Substitutions in a minibinder against a heavy-metal-associated domain

An aspartate on an exposed strand marked the centre of this site, with other acidic residues on one side and a leucine and a valine on the other. The target was a heavy-metal-associated domain-containing protein from Bacillaceae, and its partner a 94-residue minibinder. All structures and changes in binding described here were computed, and none was measured.

Target sequence: MTEELTLYIKEAVDRSSIQNLESLLLKLNGVERALVDTQDGEVKITYDTNRISSTDVEETIRQNGFYLS

Starting design: GLKIYRNYAPSGRIRIAIEFIGKSEEEIARNAPYVKEGGGEPDIYVRDPEKAEKLLKELEEARDKLKNVPEEEIFKSEEFKRFFEIVKEIVALQ

In silico complex, binder last:
């Protein structure tokens, strides 16, 4: 089942940070895409709940040095 | 309000998505036909990332002016007409 996770990531405000975040997330089995609003760092992540949990997505982001608000 | 989302597809193209908060699919289709298709948030893939970045900056500035427009007046405002002209320019880059 495909669901959407909404996170706020302080660093998601420029192209290089967004590309790094996308590269990180798309390596995860079950993450389909991430969309970023650079005005406030809102990140919408589309993922398959049968393959990965929202908690695993969040932990991966934190382990790679991003700050979750 | 309005949210503008982006990502940088593996091909190097920019994907752009626009979301109208608190508006129905019918209102969006009537007033912003290039933005929504098929009942979901449409994705716009643009071939020229440098031009797309410039237009995205202009789009964000136009969106900021809409923050001062009452929600019930958005689609008939001059601020929205400007915003939507920029959307059409972005769509033309596909």
């Amino acid at each position: 089942m495909t669901e959407e996770l909404t996170l706020y990531i302080k660093e998601a405000v420029d192209r290089s940070s967004i590309q790094n975040l996308e590269s990180l997330l798309l390596k995860l089995n079950g993450v389909e895409r991430a969309l970023v609003d650079t005005q406030d760092g809102e990140v919408k992540i589309t993922y398959d709940t049968n393959r990965i949990s929202s908690t695993d997505v969040e932990e991966t982001i934190r382990q790679n040095g991003f700050y979750l608000s | 309000g309005l949210k503008i989302y982006r990502n940088y597809a593996p091909s190097g193209r920019i994907r752009i998505a626009i979301e109208f908060i608190g508006k129905s699919e019918e209102e969006i289709a009537r007033n912003a036909p290039y933005v929504k298709e098929g009942g979901g948030e449409p994705d716009i893939y643009v071939r020229d990332p440098e031009k797309a970045e410039k237009l995205l900056k202009e789009l964000e500035e136009a969106r900021d002016k809409l923050k001062n427009v009452p929600e019930e007046e958005i689609f008939k405002s001059e601020e929205f007409k400007r915003f939507f002209e920029i959307v059409k320019e972005i769509v033309a880059l596909q």

The binder's first strand paired with the target's through a backbone hydrogen bond from its Arg6 to target Val36. The central aspartate, Asp37, formed salt bridges with binder Lys3 and Arg63. Each candidate was made from the best design so far, the incumbent, and its substitutions were kept only if it ranked higher.

The first candidate changed tyrosine 5 to glutamate and glutamate 60 to arginine, and ranked far lower. On the first strand, Tyr5 had lain across target Leu35, Val36, Asp37, Glu42 and Lys44, hydrogen bonding to Glu42, while Glu60 on the second helix had bonded to target Thr38. No reliable complex emerged. A carboxylate among the target's acids was plausibly repelled, though either substitution could have been responsible.

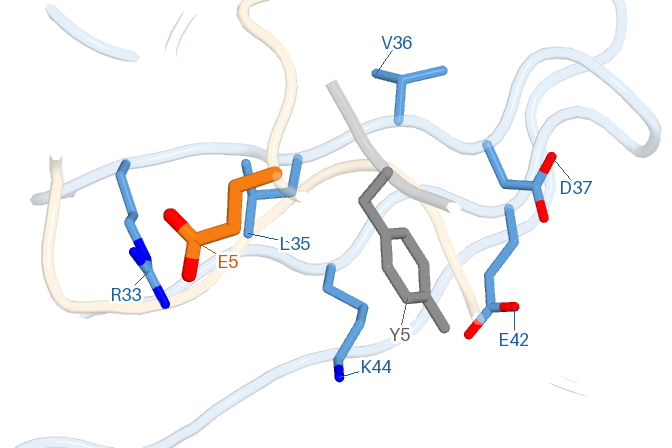
Tyrosine 5 to glutamate, overlaid on the earlier pose, with the old side chain gray, the new one orange and target residues including Leu35, Asp37 and Glu42 blue. Dashes in these pictures mark polar contacts in a single prediction; only those that persist from model to model count as bonds in the text.

With asparagine 7 to histidine and glutamate 60 to leucine, predicted binding was greatly reduced. Asn7 had touched target Glu22 and Leu35 and hydrogen bonded to the Ala34 backbone. A ring may have suited that spot poorly, and leucine could not keep the bond to Thr38, but the binder's placement was too uncertain to tell.

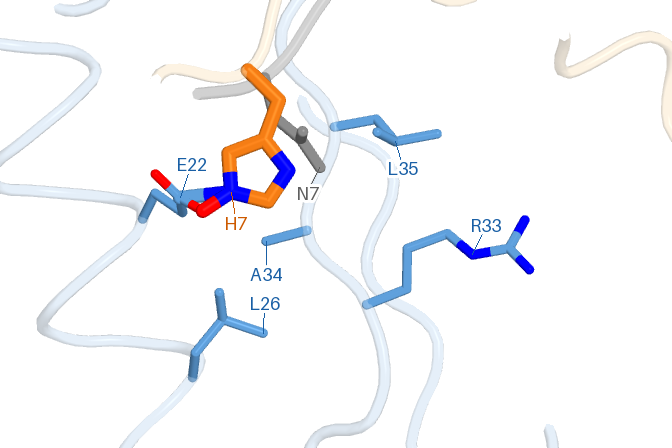
Asparagine 7 to histidine, near target Glu22, Ala34 and Leu35.

Isoleucine 21 to arginine with aspartate 43 to phenylalanine ranked higher and became the incumbent. On the second strand, where isoleucine had made no lasting contact, Arg21 formed a salt bridge with target Glu42, despite nearby Lys44. In a loop, Phe43 traded a salt bridge with target Arg33 for packing against Arg33 and Leu35. Either added charge pairing or nonpolar burial could explain the gain. Elsewhere, the backbone of binder Ile4 gained a hydrogen bond to Asp37, and Arg6 lost touch with target Thr38.

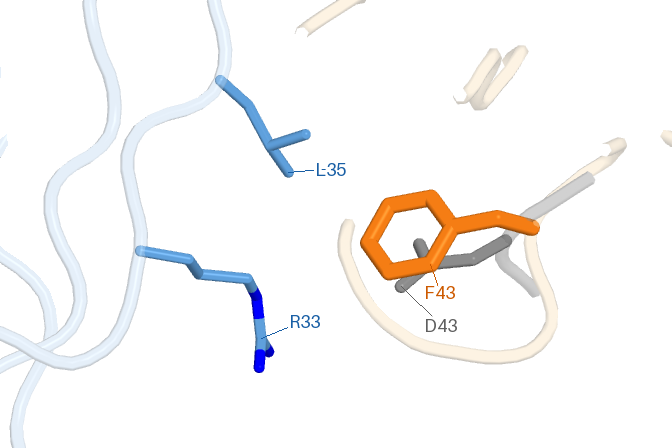
Aspartate 43 to phenylalanine, beside target Arg33 and Leu35.

Changing tyrosine 8 to tryptophan and arginine 63 to lysine gave much lower predicted affinity. Binder Tyr8 had rested on the target helix at Arg15, Ile18, Gln19 and Glu22, and Arg63 had engaged both Asp37 and Gln39. No convincing pose remained, perhaps because the indole was too bulky or the lysine too short.

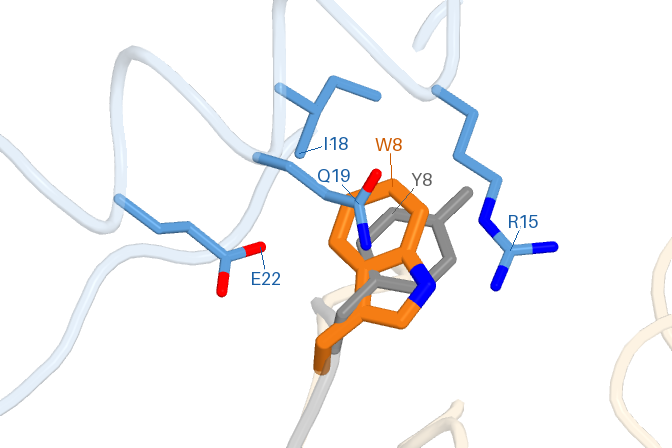
Tyrosine 8 to tryptophan, overlaid on the earlier pose by target Arg15, Ile18, Gln19 and Glu22.

Lysine 3 to phenylalanine, alone, ranked far lower. From the first strand, the lysine had made salt bridges with target Asp37, Asp40 and Glu42. A neutral ring could not compensate that acidic cluster, which probably explains why the complex was no longer well defined.

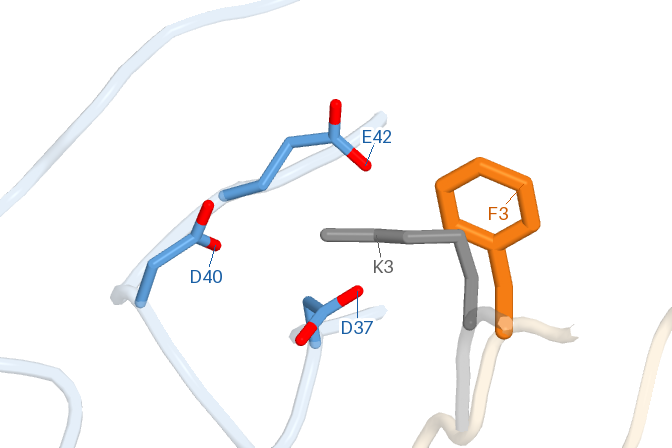
Lysine 3 to phenylalanine, at target Asp37, Asp40 and Glu42.

The next candidate paired phenylalanine 43 to glutamate with glutamate 60 to asparagine, and predicted binding was sharply reduced. It removed the ring covering target Arg33 and Leu35, altered the partner of Thr38, and could not be placed reliably. The starting design had tolerated an acid at 43, so charge there seemed an incomplete explanation.

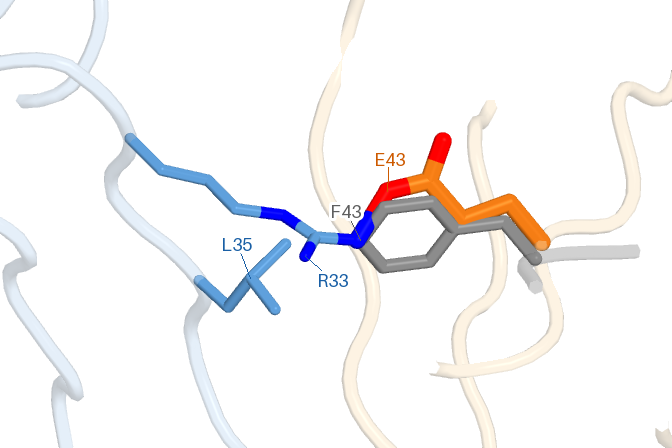
Phenylalanine 43 to glutamate, with target Arg33 and Leu35.

Proline 49 to isoleucine improved predicted binding and was carried forward. On the second helix, proline had only grazed target Arg15, whereas isoleucine packed against it, presumably helped by its longer nonpolar reach. Binder Arg6 also regained target Thr38, although Glu60 drew near the like-charged Asp37 and binder Glu41 lost a salt bridge to target Arg33.

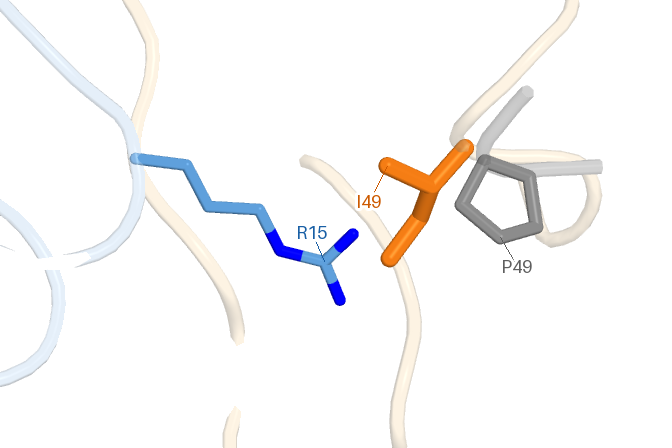
Proline 49 to isoleucine, next to target Arg15.

Arginine 63 to phenylalanine ranked far below the new incumbent. Reaching from the second helix, the arginine had paired with target Asp37 and hydrogen bonded to Gln39. Phenylalanine could do neither, and the lack of a dependable pose suggested that these polar contacts mattered.

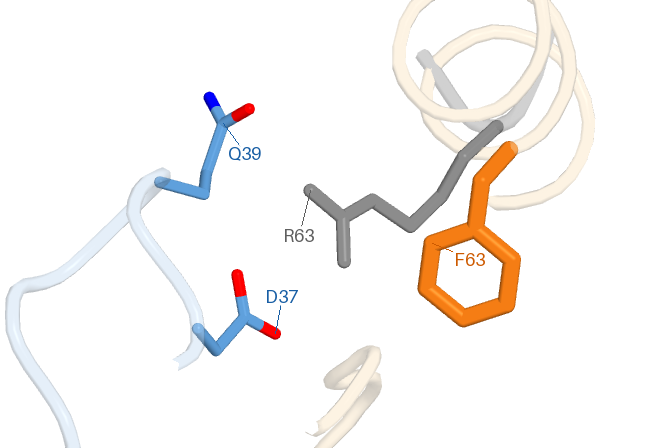
Arginine 63 to phenylalanine, overlaid on the earlier pose by target Asp37 and Gln39.

When binder arginine 15 to lysine accompanied arginine 63 to phenylalanine, predicted affinity was again much lower. The binder's Arg15, on the second strand, had only brushed target Arg33 and Leu35. The substitution at 63 had already sufficed to unsettle the complex, so little could be learned about the lysine.

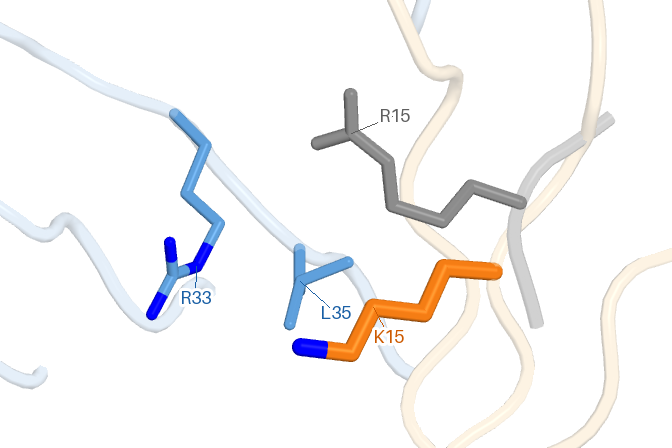
Binder arginine 15 to lysine, overlaid on the earlier pose by target Arg33 and Leu35.

Tyrosine 5 to phenylalanine with tyrosine 8 to arginine ranked far lower. The first removed the hydroxyl bonded to target Glu42, and the second put a positive charge where a ring had met target Arg15, Ile18 and Gln19. Repulsion from Arg15 was plausible, but no trustworthy pose resulted and the effects could not be separated.

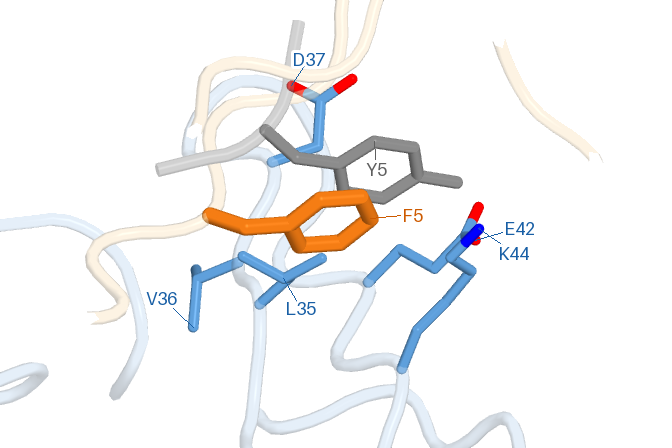
Tyrosine 5 to phenylalanine, overlaid on the earlier pose by target Leu35, Glu42 and Lys44.

Lysine 3 to phenylalanine came up again, now with Ile49 present, and predicted binding was greatly reduced. As before, giving up the salt bridges to target Asp37, Asp40 and Glu42 left the binder without a settled position.

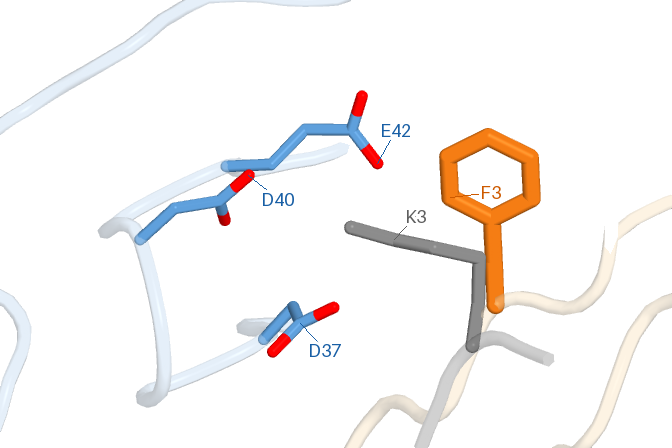
Lysine 3 to phenylalanine, facing target Asp37, Asp40 and Glu42.

A candidate with asparagine 31 to arginine and isoleucine 49 to proline ranked lower. Position 31, on the first helix, made no persistent contact either way, while the restored proline gave up most of the contact with target Arg15. The reversion was therefore the likelier cause.

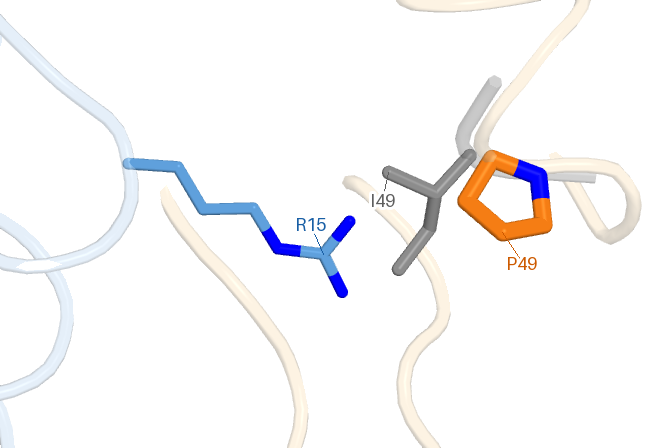
Isoleucine 49 to proline, beside target Arg15.

For tyrosine 5 to lysine with arginine 6 to valine, predicted affinity was far lower. The paired strand lost both its ring over target Leu35 and the long side chain that had reached target Ile18 and Thr38. Valine could in principle have kept the backbone bond to Val36, yet no credible complex formed, suggesting that pairing needed side-chain support.

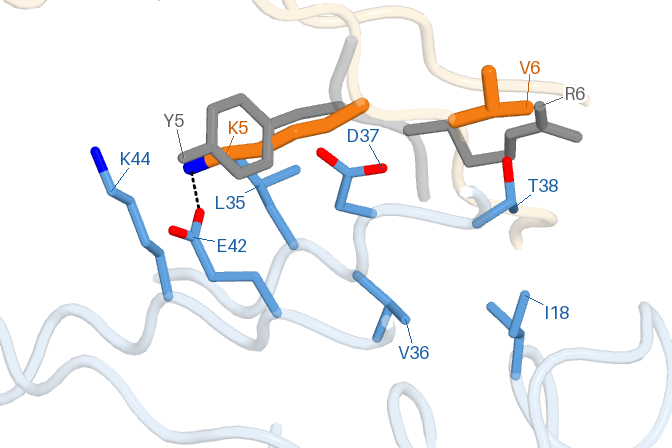
Tyrosine 5 to lysine and arginine 6 to valine, among target Ile18, Leu35, Val36, Thr38 and Glu42.

Tyrosine 5 to serine reduced predicted binding. Serine still touched target Leu35, Val36 and Asp37 but fell short of Glu42 and Lys44, and binder Arg6 slipped off Thr38. The pose thus survived without tyrosine, whose reach and hydrogen bond probably strengthened the modelled interface.

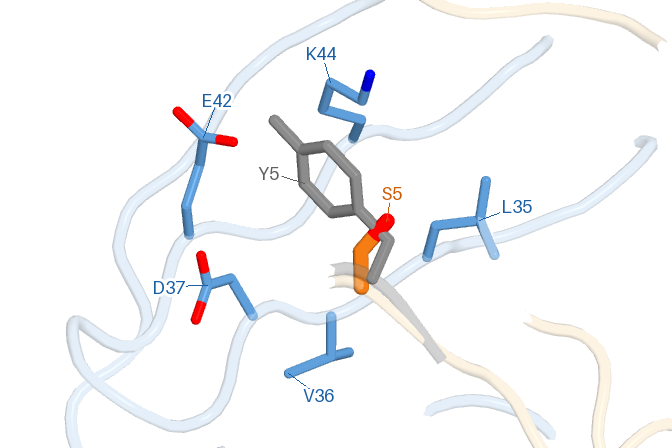
Tyrosine 5 to serine, with target Leu35, Val36, Asp37, Glu42 and Lys44.

Lysine 3 to arginine and lysine 36 to arginine together gave higher predicted affinity, and both entered the incumbent. Arg3 kept the salt bridges to target Asp37, Asp40 and Glu42 and added packing against Glu42, which binder Tyr5 now only hydrogen bonded. Binder position 36, in a loop, had no stable contact before or after. The broad guanidinium at 3 was the likelier contributor, though it was never tested alone.

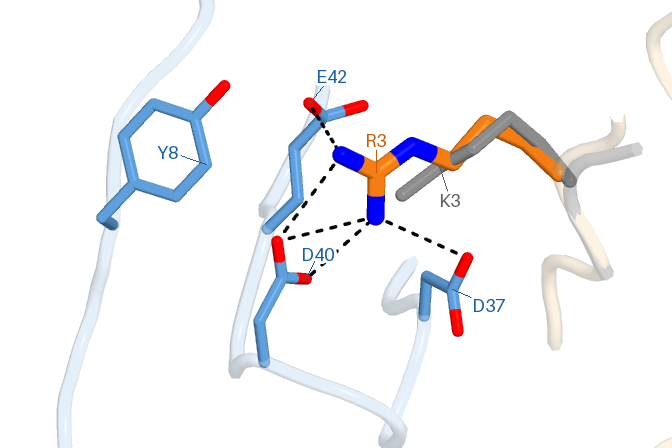
Lysine 3 to arginine, with the target's Tyr8, Asp37, Asp40 and Glu42.

Isoleucine 4 to lysine ranked far lower. Ile4 had bonded to target Asp37 through its backbone, which lysine shares, so the contacts did not explain why the pose became unreliable. The isoleucine may have supported the binder's own fold.

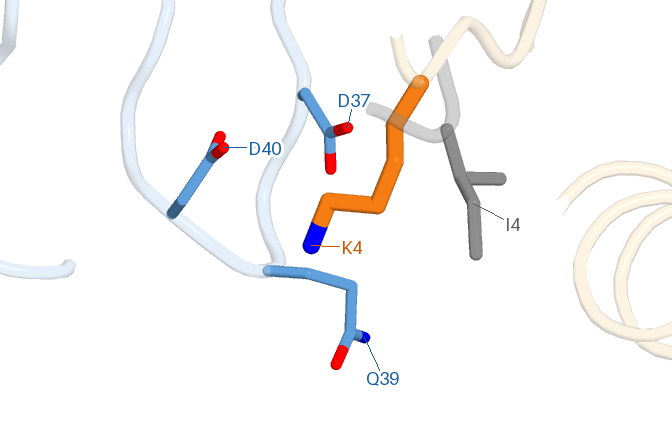
Isoleucine 4 to lysine, near target Asp37, Gln39 and Asp40.

After glutamate 41 to aspartate and glutamate 60 to asparagine, predicted binding was greatly reduced. Loop residue 41, previously without a steady partner, just grazed target Arg33. Asn60 kept the bond to target Thr38 and packed against Gln39, while binder Arg63 lost its own packing there and Ile4 gained contacts with Thr38. These shifts did not readily account for so large a drop.

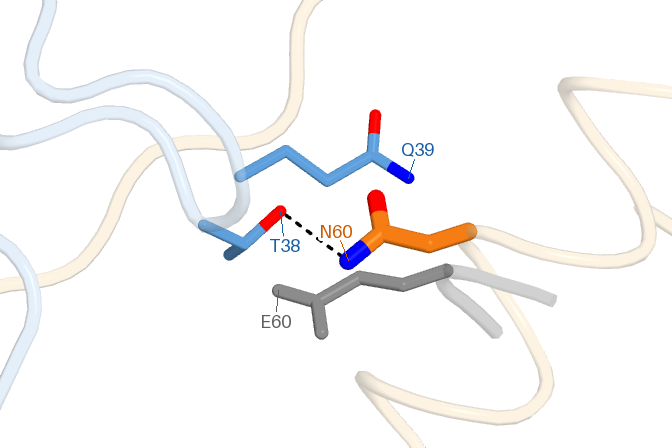
Glutamate 60 to asparagine, beside target Thr38 and Gln39.

The best design therefore carried lysine 3 to arginine, isoleucine 21 to arginine, lysine 36 to arginine, aspartate 43 to phenylalanine and proline 49 to isoleucine. It ranked far higher than the start, with a confidently predicted interface.

Final design: GLRIYRNYAPSGRIRIAIEFRGKSEEEIARNAPYVREGGGEPFIYVRDIEKAEKLLKELEEARDKLKNVPEEEIFKSEEFKRFFEIVKEIVALQ

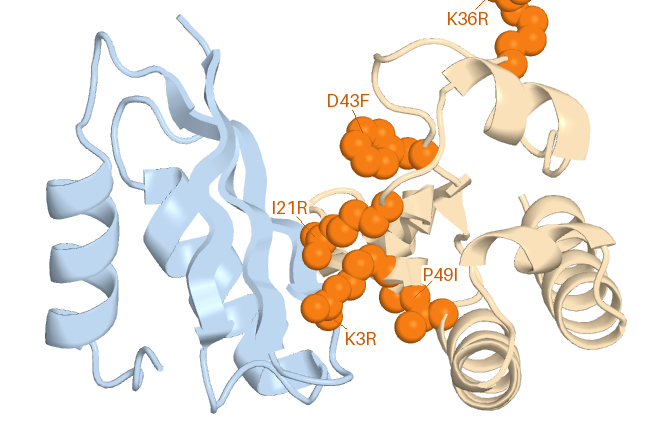
The final complex, with the target pale blue, the binder pale orange and side chains differing from the start as orange spheres.

The predictions favored a binder strand paired along target Ala34 to Asp37, with positive side chains around the acidic cluster: arginine or lysine at binder position 3, and arginine at 21 and 63. They preferred tyrosine at 5, reaching target Glu42, and nonpolar packing on the flanks, with Ile49 against target Arg15 and Phe43, which arrived together with Arg21, against target Arg33 and Leu35. Binder Arg6, Asn7, Tyr8 and Glu60 seemed worth keeping, though they were changed only in combinations. The things to avoid were phenylalanine in place of the charges at 3 or 63, lysine for the isoleucine at 4, a side chain as short as serine at 5, and proline at 49.